A binder at this site on arsenate reductase 2.2, from a flowering plant, faced a mixed chemical problem. The surface was mostly helical, with greasy side chains lying among small polar and charged ones, so covering the nonpolar parts risked cutting their neighbours off from water. The binder here was a nanobody. All structures were modelled, and whether a mutation strengthened, weakened or preserved binding was judged by computation rather than measurement.

Target sequence: MARGVSYVSAAQLVPMLRDPRIAVVDVRDEERIYDAHIAGSHHYASDSFGERLPELAQATKGKETLVFHCALSKVRGPSCAQMYLDYLSEADEDSDVKNIMVLERGFNGWELSGRPVCRCKDAPCKGVCS

Starting nanobody: EVQLAESGGGLVEPGGSLRLSCAASGRIDDILRLGWGRQAPGKQRELVATIYILGYTRYVDSVKGRFTISRDNAKNTVYLQMNSLKPEDTAVYYCNAVEFNEGLLLEESWGQGTQVTVSS

Numbering runs sequentially along each chain and follows no antibody scheme. Each round mutated the working design, meaning the best design up to that point, and was compared with it.

In round 1, Y56F in CDR2 was predicted to leave binding essentially unaltered. The binder's Tyr56 had rested against target Gly50 and Met83, with hydrogen bonds to Glu51 and the backbone of Ser46, Asp47, Phe49 and Gly50. Phenylalanine gave up those bonds but lay against target Ser48, Gly50, Glu51 and Met83. Elsewhere, binder Arg58 picked up target Tyr87, while binder Leu54 let go of target Arg76. The hydroxyl's bonds perhaps only repaid the cost of taking it out of water. Tyr56 stayed.

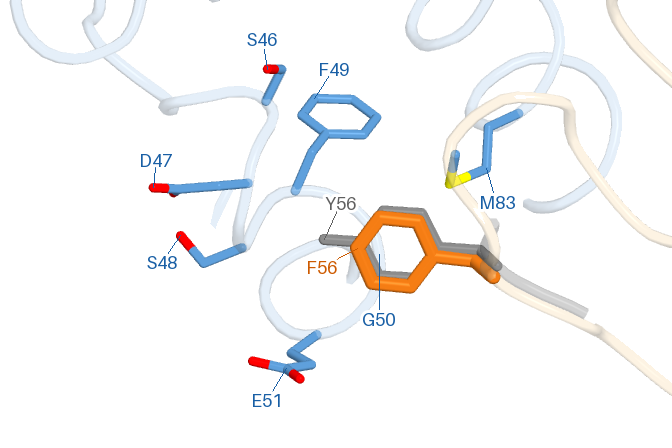
Y56F beside target Ser46 through Glu51 and Met83, with the old side chain in gray, the new one in orange and target residues in blue. Throughout, dashed lines are the polar contacts of just the one model drawn; the discussion ignores those that don't recur across predictions.

Round 2 tried R33G in CDR1, and predicted binding trailed that of the working design. Binder Arg33 had leaned on target Gln82 and formed a salt bridge with Asp86. Glycine has no side chain for either job, a plausible cause, although the variant could not be placed reliably on the target. The mutation was dropped.

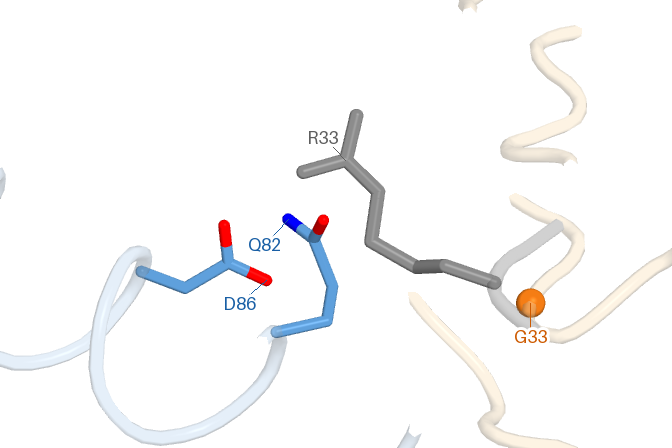
R33G with target Gln82 and Asp86.

The F100V variant of round 3 was predicted to bind far more tightly than the working design. In CDR3, Phe100 had pressed against target Tyr7 and Pro78, which the smaller valine only grazed. Binder Arg33 also lost its contact with target Gln82, and binder Tyr56 its hydrogen bond to target Glu51. These losses did not explain the gain, though the bulky ring may have been an awkward fit. F100V was carried forward.

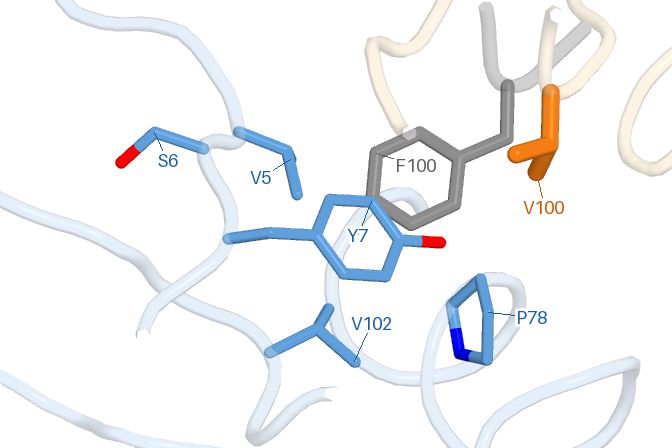
F100V with target Val5, Ser6, Tyr7, Pro78 and Val102.

In round 4, R58G basically moved predicted binding nowhere. Arg58 in CDR2 had touched target Tyr87 and paired with Glu90, whereas glycine made no lasting contact. Meanwhile binder Arg33 regained target Gln82 and binder Tyr56 bonded to target Glu51 again, which may have offset the loss. This salt bridge seemed dispensable, but with nothing gained, Arg58 remained.

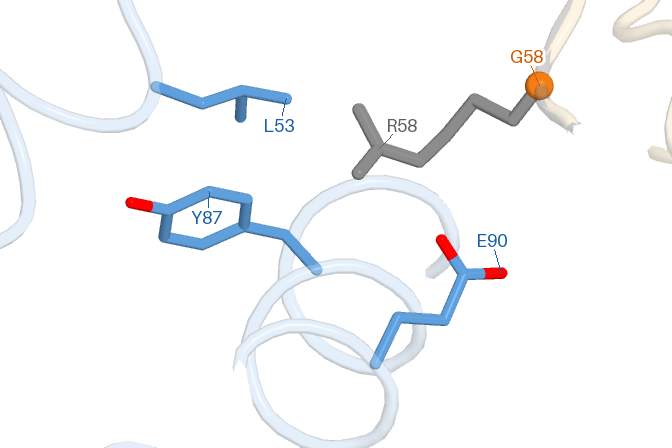
R58G with target Leu53, Tyr87 and Glu90.

Round 5 brought L54M in CDR2, which boosted predicted binding. Leucine had contacted target Ser79, and methionine reached Met83 as well. Binder Leu32 and Ile53 also settled against target Ser79, with Leu32 adding a backbone hydrogen bond. In exchange, binder Arg33 lost its packing against target Asp86, though not the salt bridge, and binder Tyr56 lost its bonds to the target backbone at Ser46 and Asp47. The flexible, unbranched side chain probably let the loops sit more snugly on the helix. L54M joined F100V in the working design.

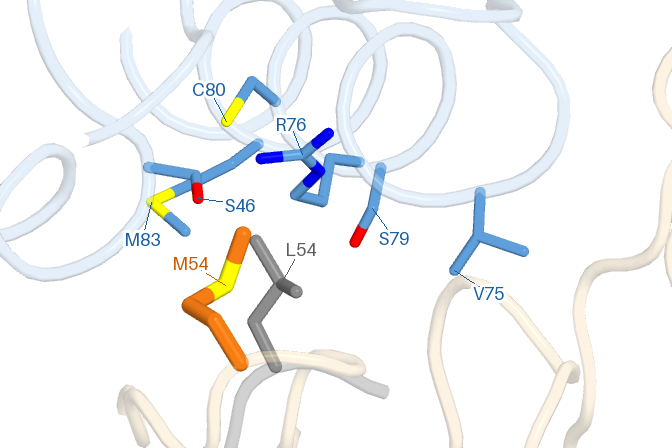
L54M with target Ser46, Val75, Arg76, Ser79, Cys80 and Met83.

Modelled binding by the Y56N variant, in round 6, fell short of the working design's. Binder Tyr56 had covered target Gly50, Glu51 and Met83 and bonded to the Gly50 backbone, but asparagine kept only Met83. Although binder Arg33 regained its packing against target Asp86, several contacts from the previous round disappeared: binder Leu32's hydrogen bond and Ile53's contact with target Ser79, and binder Met54's contact with target Met83. That wider loosening may have been the real cost. Y56N was discarded.

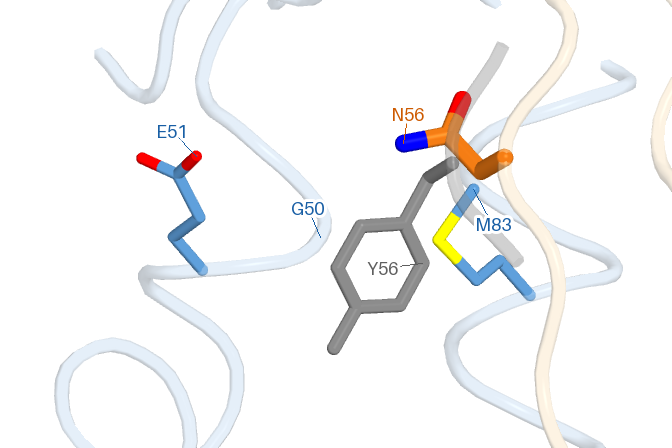
Y56N with target Gly50, Glu51 and Met83.

Round 7 returned to Y56F, now alongside F100V+L54M, and the variant was expected to bind about as tightly as the working design. The ring still covered target Gly50, Glu51 and Met83. Its hydrogen bond to Gly50 was gone, while binder Ile53 gained a backbone bond to target Ser79. Again the hydroxyl looked optional, and the working design was unchanged.

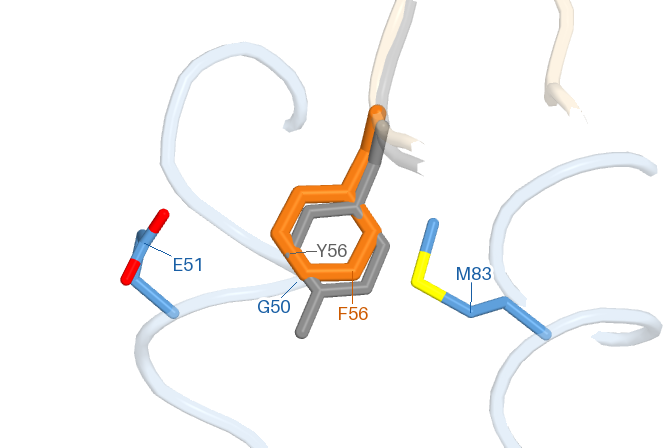
Y56F with target Gly50, Glu51 and Met83.

In round 8, Y56T pushed computed binding neither up nor down to any real extent. Threonine touched only target Met83, just as asparagine had, so losing the ring could not by itself explain round 6. This time the neighbouring contacts survived, and binder Ile53 added a backbone bond to target Ser79. Position 56 apparently tolerated a smaller residue provided the surrounding loops stayed seated. The mutation was not adopted.

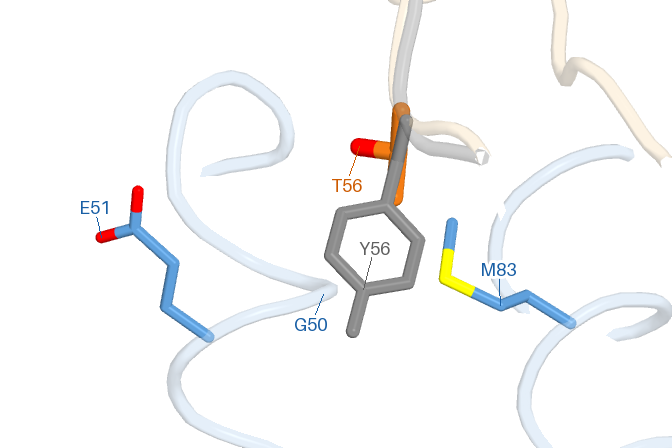
Y56T with target Gly50, Glu51 and Met83.

R33A, in round 9, sharply reduced predicted binding. The salt bridge from binder Arg33 to target Asp86 vanished, alanine found no stable partner, and binder Ile53 came away from target Ser79. Since alanine lacks glycine's unusual backbone freedom, the missing arginine side chain was the simplest explanation for both results at this position. Arg33 was retained.

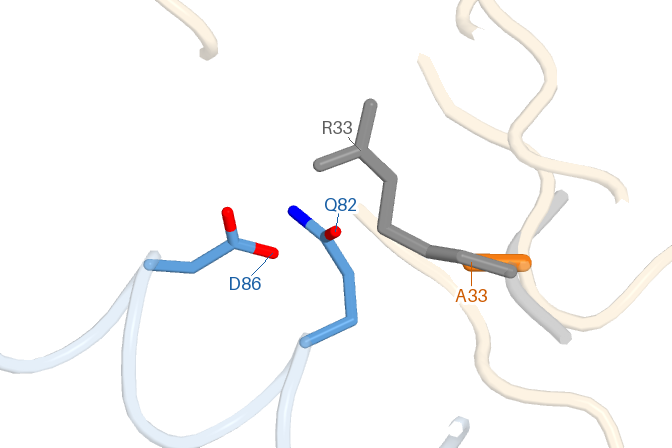
R33A with target Gln82 and Asp86.

Round 10 tested Y52L in CDR2, and its computed binding lagged far behind the working design's. Binder Tyr52 had laid its ring against target Met83 and hydrogen bonded to Asp86, serving a greasy residue and a charged one at once. Leucine offered a nonpolar surface but neither a flat ring nor a hydroxyl. The variant's placement was too uncertain to read new contacts from, and it was set aside.

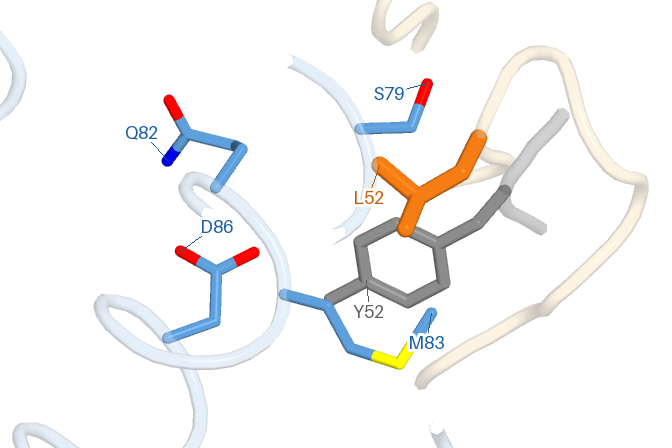
Y52L with target Ser79, Gln82, Met83 and Asp86.

The Y52N variant of round 11 was predicted to bind much less tightly than the working design. Asparagine can donate a hydrogen bond, but it was presumably too short and polar to reach target Asp86 while covering Met83 as tyrosine had. No dependable binding geometry emerged to check that idea, and Tyr52 stayed.

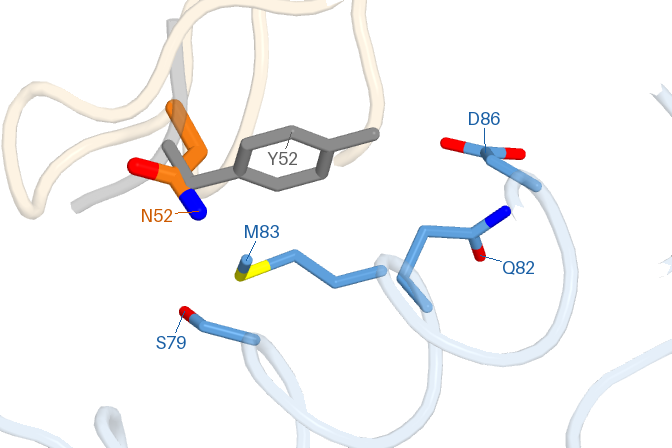
Y52N with target Ser79, Gln82, Met83 and Asp86.

In round 12, D30G basically left expected binding where it was. Asp30 in CDR1 had only brushed target Val75, and glycine made no persistent contact. Binder Leu106 lost touch with target Gln82 at no evident cost. Position 30 seemed peripheral, and the mutation was not carried forward.

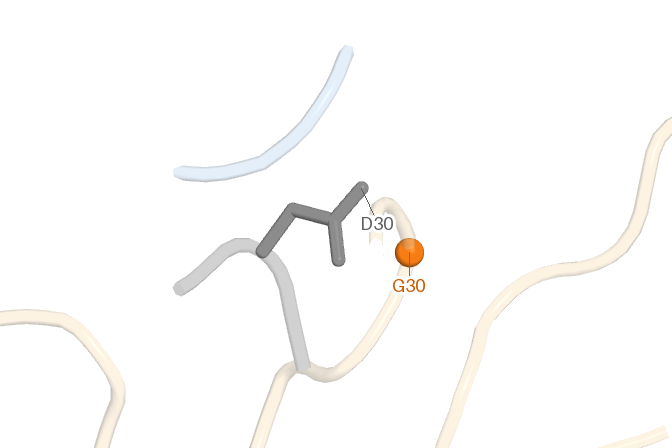
D30G, with the old binder laid onto the new pose and no target residue near enough to draw.

Round 13's mutation, Y52S, greatly weakened predicted binding. Serine kept a hydroxyl, but held it much nearer the backbone, probably out of reach of target Asp86, and had no ring to put against Met83. The model gave no trustworthy arrangement for this variant, and it was dropped.

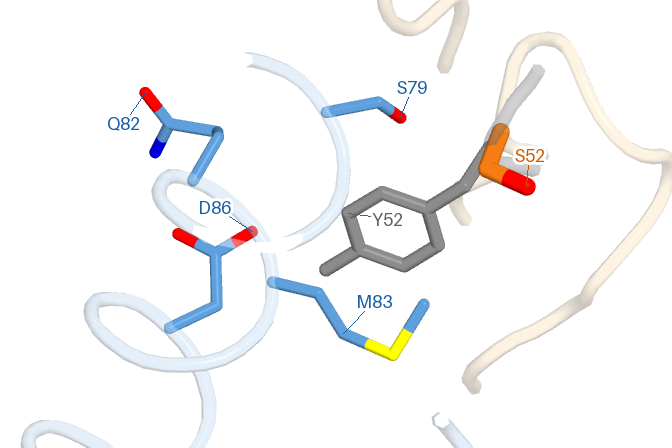
Y52S laid onto the earlier design's pose, with target Ser79, Gln82, Met83 and Asp86.

With Y52I in round 14, modelled binding fell far below that of the working design. Isoleucine could not replace the hydrogen bond to target Asp86, and its branched shape was probably a poor substitute for a ring against Met83. Its contacts, too, remained unresolved. Neither greasy nor small polar replacements had sufficed, suggesting that the position needed tyrosine's reach, shape or combination of chemistries. Tyr52 was kept.

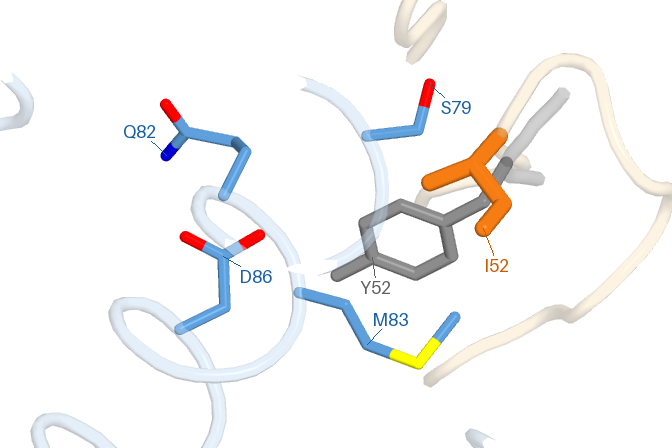
Y52I with target Ser79, Gln82, Met83 and Asp86.

In round 15, the I53V variant was predicted to bind more tightly than the working design. Ile53 in CDR2 had contacted target Val75 and Ser79. Valine, one carbon smaller, kept both, added target Arg76 and made a backbone hydrogen bond to Ser79. That bond had appeared in rounds 7 and 8 without a net benefit, so a closer fit near Arg76 seemed the likelier explanation. I53V entered the working design.

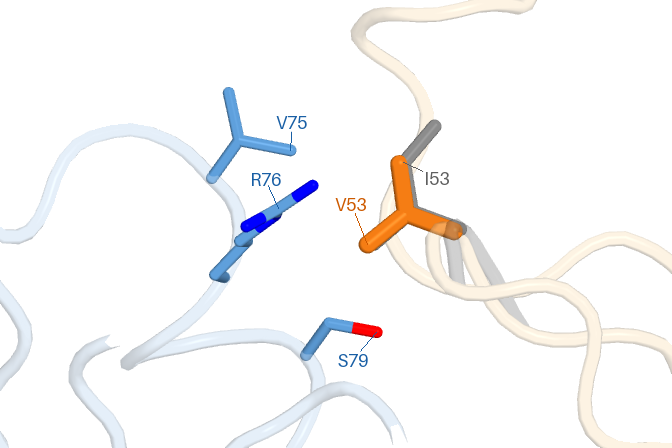
I53V with target Val75, Arg76 and Ser79.

M54E, in round 16, pushed predicted binding steeply downward. By then binder Met54 lay against target Ser46 and Met83. Glutamate kept Ser46 and hydrogen bonded to Ser79, but lost Met83. Binder Val53 lost both its contact with target Arg76 and its backbone bond to Ser79, and binder Tyr52 left target Gln82, although binder Leu106 gained target Tyr7. A new hydrogen bond probably could not pay for putting a charge in this partly greasy spot. Met54 stayed.

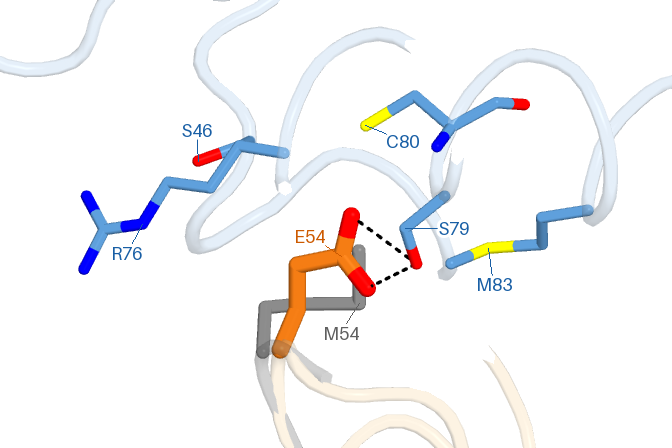
M54E with target Ser46, Arg76, Ser79, Cys80 and Met83.

In round 17, V53N reduced computed binding. Asparagine preserved the contact with target Val75 and the backbone bond to Ser79, but no longer nestled against Arg76 or Ser79. Binder Met54 gained target Ser79, while binder Val100 slipped off target Pro78. The backbone bond alone was apparently not enough without valine's compact nonpolar surface, and the mutation was not kept.

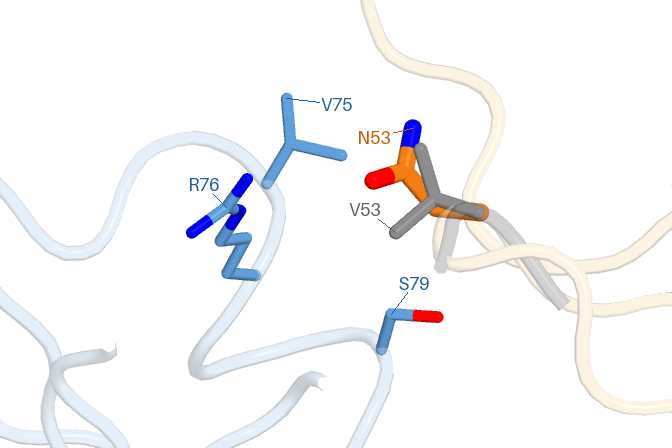
V53N with target Val75, Arg76 and Ser79.

The best design overall was I53V+L54M+F100V. It was predicted to bind far better than the starting nanobody, and its interface was modelled with confidence.

Final nanobody: EVQLAESGGGLVEPGGSLRLSCAASGRIDDILRLGWGRQAPGKQRELVATIYVMGYTRYVDSVKGRFTISRDNAKNTVYLQMNSLKPEDTAVYYCNAVEVNEGLLLEESWGQGTQVTVSS

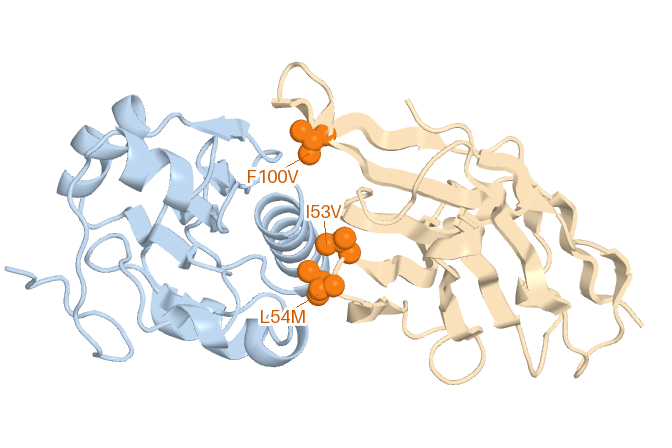
The whole final complex, with the target in pale blue, the binder in pale orange and the side chains changed by I53V+L54M+F100V as orange spheres.

Overall, the predictions favored a binder anchored on the target helix bearing Ser79, Gln82, Met83 and Asp86. Binder Arg33 and Tyr52 appeared to carry the interface, both engaging target Asp86 while the tyrosine also covered Met83. Around them, the models preferred well-fitted nonpolar side chains: a compact valine at binder position 53 against target Val75, Arg76 and Ser79, a flexible methionine at 54 reaching target Met83, and valine over phenylalanine at 100 beside target Tyr7 and Pro78. Binder Leu32, Leu104 and Leu106 also made contact but were never varied.

There was more latitude at binder position 56, which accepted tyrosine, phenylalanine or threonine, and at 30 and 58, which each tolerated glycine. The predictions argued against replacing the binder's Arg33 or Tyr52, putting glutamate at 54, or putting asparagine at 53 or 56.